User: How can a binder cover exposed aromatic and aliphatic side chains while also satisfying the backbone groups and positive charges around them? That is the problem at this site on a pyridoxamine 5'-phosphate oxidase N-terminal domain-containing protein.

Target: MTPSPSDPIPLTDAVRALLDGKNFASVATLGPDGAPRNSVVWIKRDGDTVLFSSTDGRQKVRNLRRDPRVSLSVFDLADPYTSAEIRGTAEILPDEGKRLPHELSHKYLGIDPPAEKDDEVRVIIRVVPHRIVGFSA

Starting minibinder, 70 residues: MSYEEGLEKLNEMFEPETAEAVLKAFLKHGFISEEEAGNVTPAQVFAALQRMQEKAPKNEERRKVMFKLQ

Co-folded model of the target and the binder:
């Protein structure tokens, strides 16, 4: 039996606190030629996984469907020397009720999100951590 | 040009069409000046995003830009 090098790992309390703050995450995904692409998103922690929302047609979603390897970089806006990089794999889940945008809007802004057109399809990206690197976290 | 240089830098941090909406909002709301745009740093971008996020609850346009990131 060959051991899996990418087994999920638990978060630490310091990393959980960083993810629970109103901090931005930079999400790195792999393009079709293997080139990395970054985008800035809001995040929500779900246990020891990390969620972000996207409309279905974005580059990052197309990239993750082809290759689920993902990295999140987060730093504390109030103390940017506190940071973490979370490397993992992405699961793409439906969000027909657009629940995650509502949860993110309340986390970061404390209000409901703007109305979206019916044809704006949303997905949830769940990042399952396999490796975590922290600084002063 | 200062604007186009700034847009090139933001394209490294955001989805392609999102970057221009973000830069335009930064300039319109004064979070980054036209003089600063061509030399914008990631630290300035995150500071401006934080300010836009803090002001977004009472400003529909800023809220929509924040959701364009999502």

Advisor: It needs to bury nonpolar surface without stranding polar groups. Here, binder helices 3 and 4 cover target F24, W42 and L109, while binder E15 forms a salt bridge with target K60. Every structure and binding outcome discussed is predicted, not measured. Each variant is compared with the reference, the best design so far.

User: Does the variant with L to E at position 49 gain or lose affinity?

Advisor: It loses a great deal of predicted affinity. Binder L49, in helix 3, rests against target F24, and with glutamate there is no reliable bound arrangement. Burying a charge against an aromatic ring probably costs too much. The starting design remains the reference.

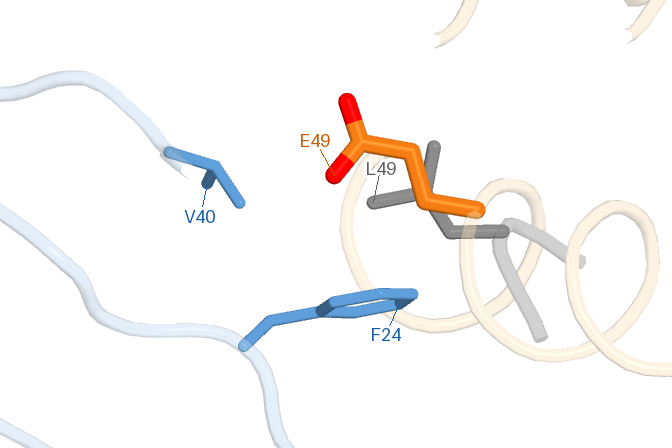
L to E at position 49 near target F24 and V40, with the old side chain gray, the new one orange and target residues blue. Here and below, any dashes link polar atoms that lie close in one sampled model; the text follows the consensus of the predictions, so the two can differ.

User: What's the likely effect of M to Q at position 13 with M to V at position 66?

Advisor: Likely a large loss in binding. Binder M13, in helix 1, pairs its backbone with that of target V40, while binder M66, in helix 4, lies against target F24 and W42. The variant cannot be placed with confidence. Valine may be too short, but either replacement could be responsible.

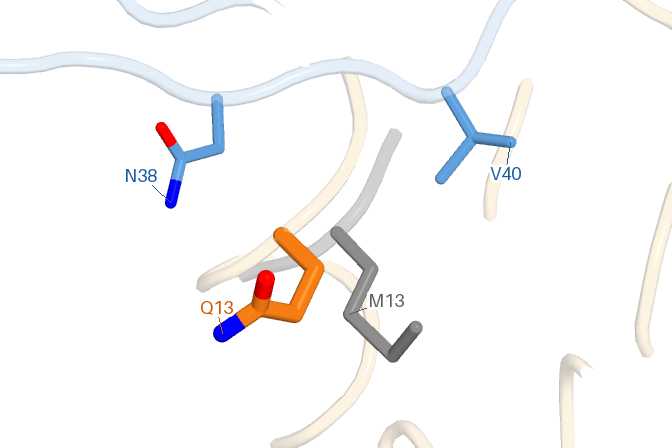
M to Q at position 13, overlaid on the reference pose, with target N38 and V40.

User: Which direction does binding move with L to F at position 49 and Q to K at position 70?

Advisor: Sharply downward, in the prediction. Binder L49 normally meets target F24, and the binder's terminal Q70 hydrogen-bonds to the backbone of target W42. No dependable complex emerges for the variant. Phenylalanine might crowd the interface, or lysine might be repelled by target R122.

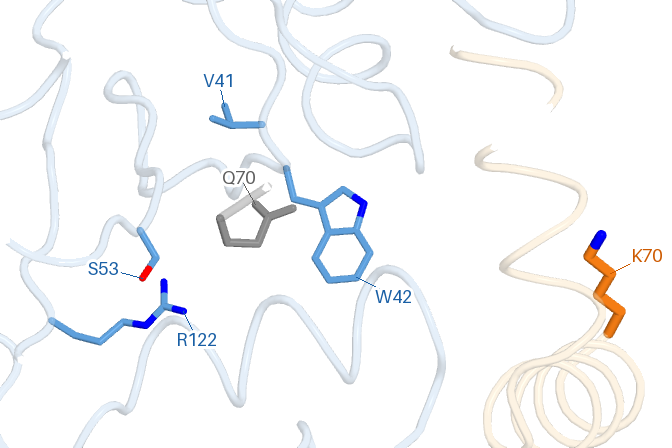
Q to K at position 70, overlaid on the reference pose, with target W42 and R122.

User: Is binding enhanced by F to Y at position 46 with Q to A at position 50?

Advisor: Yes, predicted binding is enhanced. Both helix 3 positions keep their partners: target F24, V40 and F75 for binder 46, and target L77 for binder 50. Tyrosine preserves the aromatic ring, while alanine favors a helix and may suit a nonpolar neighbor. The unchanged contacts don't explain the gain or single out either replacement. Both carry forward into the new reference.

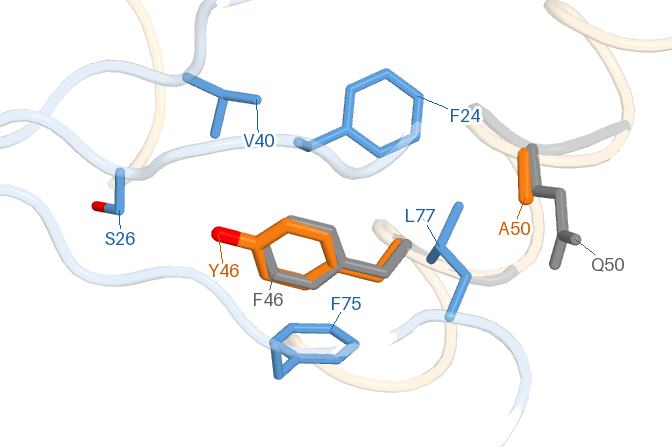
F to Y at position 46 and Q to A at position 50, with target F24, V40, F75 and L77.

User: Does K to Y at position 64 gain or lose affinity against that reference?

Advisor: Neither gain nor loss is predicted. Binder K64, in helix 4, touches target P114, whereas tyrosine finds no lasting partner. Nearby, binder L69 picks up target F24 and V40, while binder Q70 loses its hydrogen bond to target W42. Such shifts may offset one another, and the replacement is not kept.

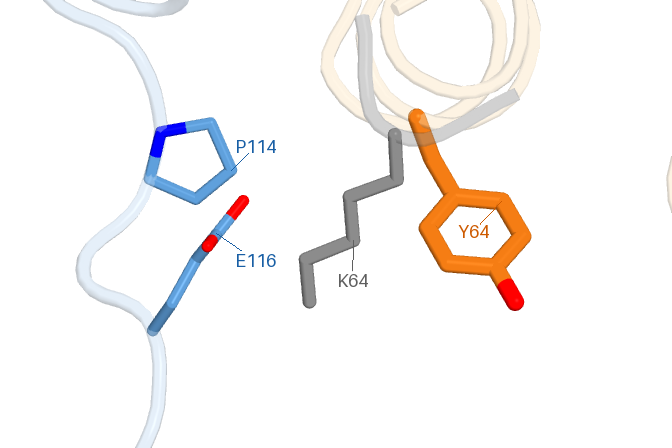
K to Y at position 64, with target P114 and E116.

User: What's the likely effect of F to N at position 14, K to F at position 64 and Q to Y at position 70?

Advisor: Likely a severe loss in binding. In the reference, binder loop residue F14 covers target V40, binder K64 meets target P114, and binder Q70 bonds to target W42. The variant's placement is uncertain. Asparagine may give up useful nonpolar cover, or the new rings may fit poorly, but these effects cannot be separated.

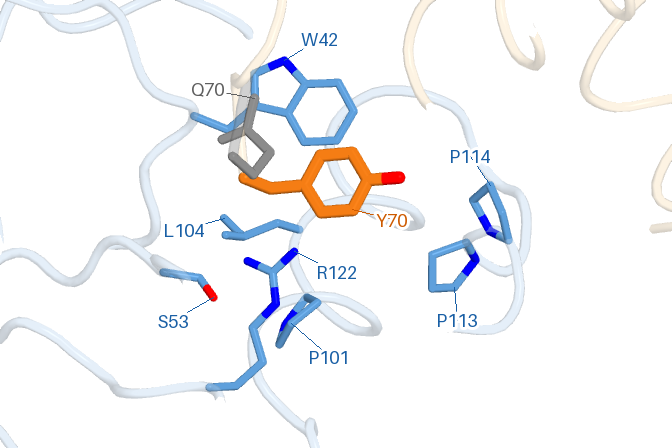
Q to Y at position 70, with target W42, P101, L104 and R122.

User: Which direction does binding move with Q to M at position 70 alone?

Advisor: Upward, by prediction. Methionine gives up glutamine's hydrogen bond to target W42 but still lies against that residue, and also reaches target P101 and L104. Its backbone keeps a bond to target R122 and adds one to target R58. A flexible nonpolar side chain seems to suit this pocket. Helix 4 contacts shift too, with binder L69 gaining target F24 and V40. M70 joins the reference.

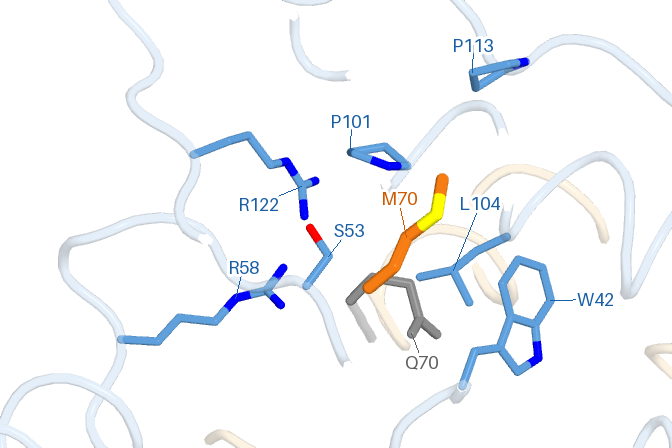
Q to M at position 70, with target W42, R58, P101, L104 and R122.

User: Is binding enhanced by M to L at position 66 with M to Q at position 70?

Advisor: No, predicted binding is diminished. Binder L66 keeps target W42 but misses F24. Binder Q70 regains its old hydrogen bond and gives up target P101, L104 and R58. Undoing the previous gain plausibly explains at least part of the loss, leaving leucine's share unclear. Both methionines stay.

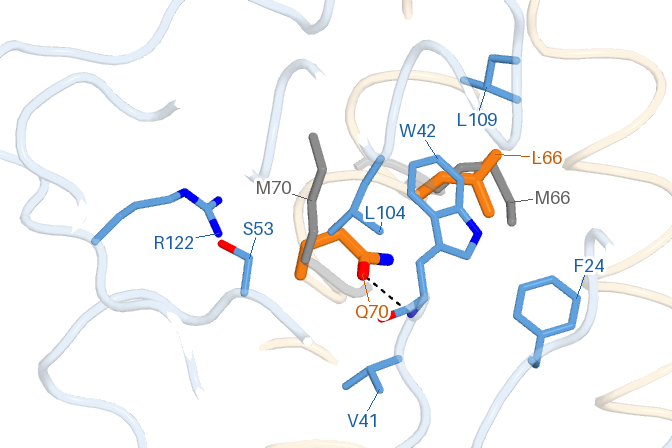
M to L at position 66 and M to Q at position 70, with target F24, W42 and L104.

User: Is affinity gained or lost with M to S at position 1, P to E at position 42 and F to S at position 67?

Advisor: The variant gains predicted affinity. Binder positions 1, at the terminus, and 42, in helix 3, have no persistent target contact before or after. In helix 4, binder F67 touches target W42, L109, P113 and P114, while serine keeps only P114, which binder K64 also regains.

A smaller footprint doesn't explain the improvement. Relief of crowding or an effect on the binder's own fold is possible, but no single replacement can take the credit. All three enter the reference.

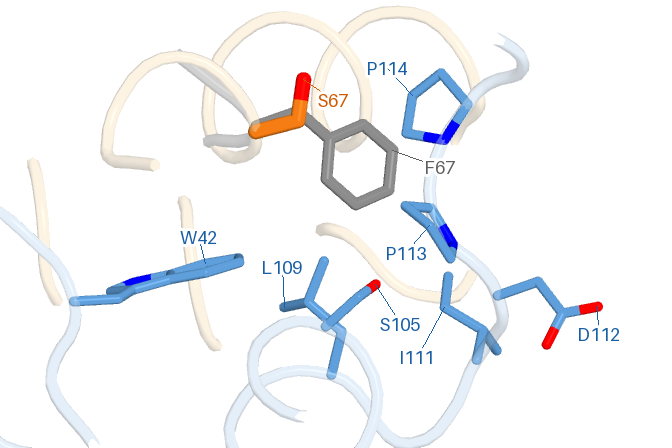
F to S at position 67, with target W42, L109, P113 and P114.

User: What's the likely effect of E to R at position 12?

Advisor: Likely no real change. Binder E12, in helix 1, only grazes target N38, and arginine merely brushes target R37 and N38. The position seems peripheral enough to tolerate a charge reversal. The reference keeps E12.

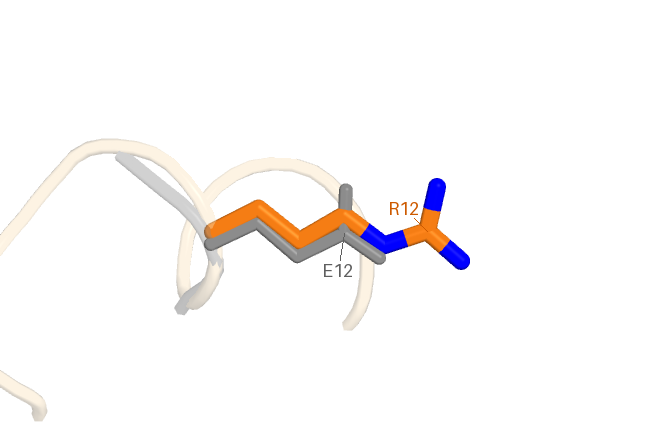
E to R at position 12, with no target residue close enough to draw.

User: Which direction does binding move with K to D at position 68 and L to H at position 69?

Advisor: Steeply downward, as computed. In helix 4, binder K68 hardly reaches target R58, but binder L69 nestles among target F24, V40, V41 and W42 and pairs with the W42 backbone. The variant has no convincing bound position. Polar histidine in that nonpolar cluster is the likelier cause, though aspartate may contribute.

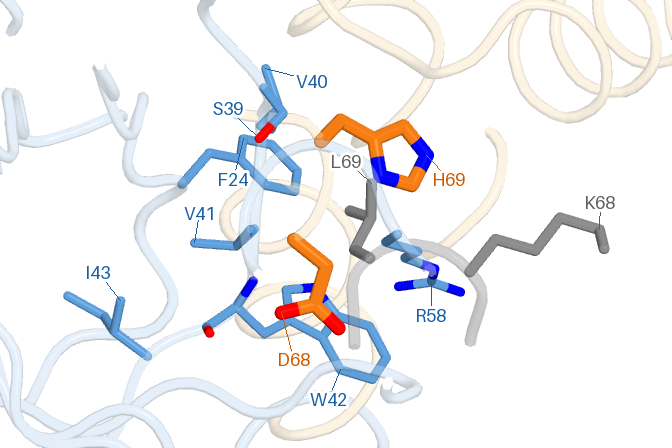
K to D at position 68 and L to H at position 69, overlaid on the reference pose, with target F24, V40, W42 and R58.

User: Is binding enhanced by E to I at position 12 with L to P at position 49?

Advisor: No, it is predicted to be greatly diminished. Binder E12 sits at the fringe by target N38, while binder L49 contacts target F24. There is no trustworthy complex to show the new contacts. Proline lacks the backbone NH that a helix needs, so disruption of helix 3 is a reasonable inference, although it is not tested alone.

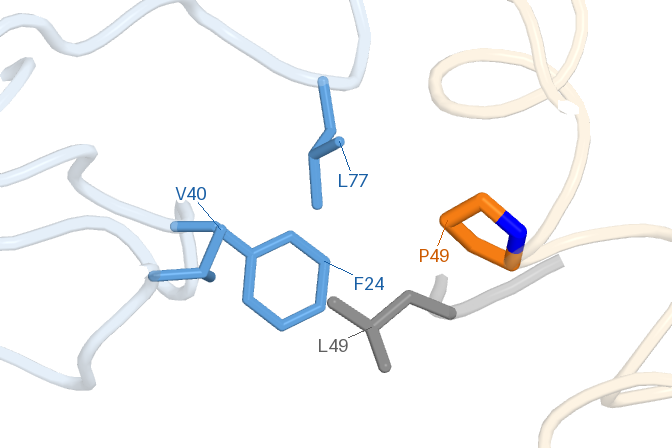
L to P at position 49, overlaid on the reference pose, with target F24, V40 and L77.

User: Does K to I at position 64 with L to T at position 69 gain or lose affinity?

Advisor: It loses much of its predicted affinity. Binder K64 normally meets target P114 and binder L69 fills the patch around target F24 and W42, but the variant settles into no clear binding mode. Both new residues are beta-branched, which may strain helix 4, and threonine is smaller and more polar than leucine. Both variants that replace L69 fare badly, though each carries another change.

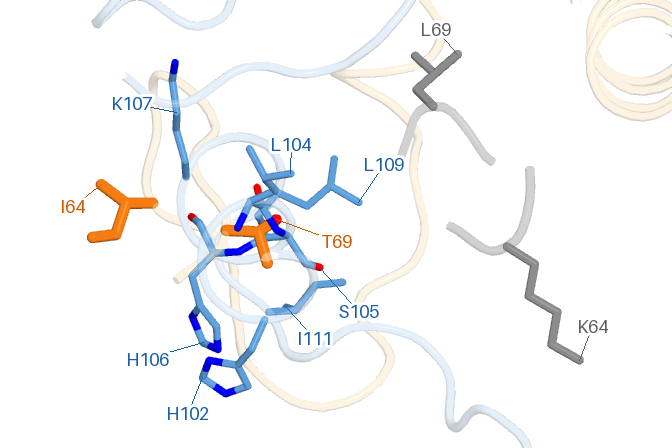
K to I at position 64 and L to T at position 69, with target L104, S105, L109 and I111.

User: What's the likely effect of E to Q at position 12, M to Q at position 13 and R to F at position 63?

Advisor: Likely a loss in binding. Binder Q12 still skims target N38. Binder Q13 retains the backbone bond to target V40 but loses methionine's packing there. In helix 4, binder R63 touches target I111, and phenylalanine adds target L109, P113 and P114, while binder K64 loses P114. The wider coverage may not repay what is lost, but the cause is not isolated. The reference stands.

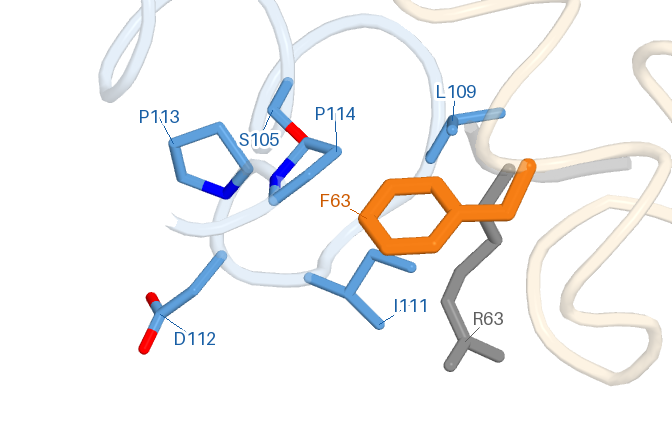
R to F at position 63, with target L109, I111, P113 and P114.

User: Which direction does binding move with Q to K at position 53?

Advisor: Far downward, in the prediction. Binder Q53, in helix 3, lies against target F24 and Y108 and hydrogen-bonds to target W42 and the K22 backbone. With lysine, the binder cannot be placed reliably. Glutamine's neutral amide both donates and accepts hydrogen bonds, whereas lysine's charged tip only donates, which probably suits this spot poorly.

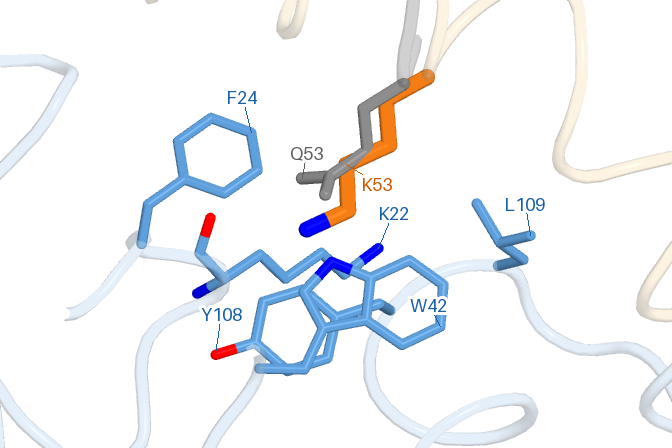
Q to K at position 53, overlaid on the reference pose, with target K22, F24, W42 and Y108.

User: Is binding enhanced by M to Y at position 66?

Advisor: No, predicted binding is greatly diminished. Binder M66 fits against target F24 and W42, but tyrosine holds no stable contact. Binder A50, P57 and R63 also lose target L77, L109 and I111, respectively, despite new contacts near the binder's C-terminus. The rigid ring may not fit where methionine bends into place, so M66 stays.

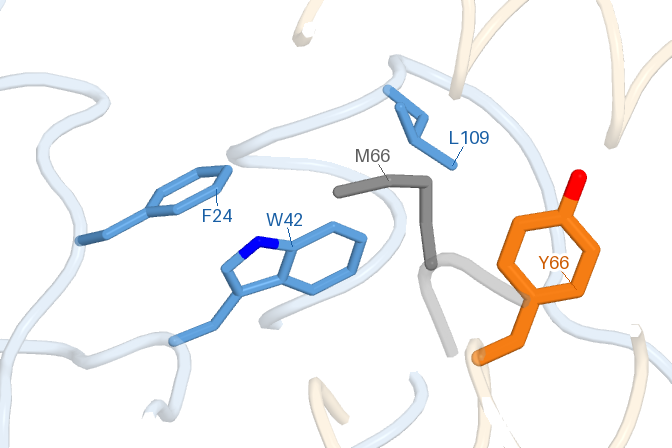
M to Y at position 66, with target F24, W42 and L109.

User: Which design is best overall?

Advisor: The current reference, which is predicted to bind far better than the start and has a confidently modelled interface. It carries M to S at position 1, P to E at 42, F to Y at 46, Q to A at 50, F to S at 67 and Q to M at 70.

Final sequence: SSYEEGLEKLNEMFEPETAEAVLKAFLKHGFISEEEAGNVTEAQVYAALARMQEKAPKNEERRKVMSKLM

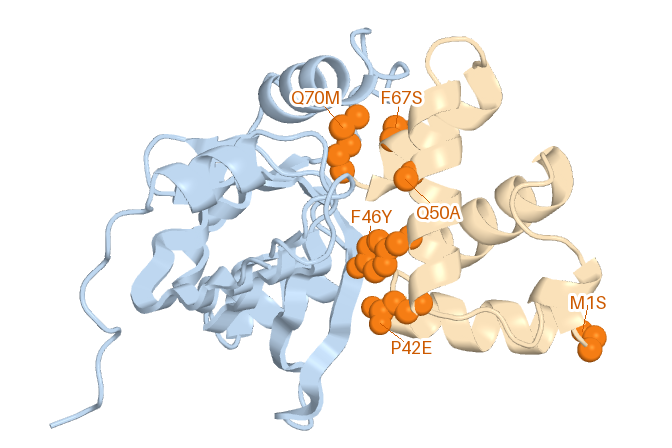
The final complex, with the target pale blue, the binder pale orange and side chains that differ from the start as orange spheres.

User: What does this target want from a binder?

Advisor: The predictions favor closely fitted nonpolar side chains around target F24, V40 and W42: an aromatic ring at binder position 46, leucines at 49 and 69, and flexible methionines at 66 and 70. They also favor a neutral amide at binder 53. Single replacements support the choices at 49, 53, 66 and 70, while Y46, L69 and the small A50 and S67 rest on combined changes.

Around that core, the favored design pairs the backbones of binder M13 and L69 with target V40 and W42, and sets acidic binder E15 and E17 against target K60 and R58. Binder positions 12 and 64 each tolerate a substantial replacement.

The predictions argue against glutamate at binder 49, lysine at 53 and a bulky ring at 66, and less directly against proline at 49 or polar residues at 69. They appear to favor fit in the core over simply touching more of the target.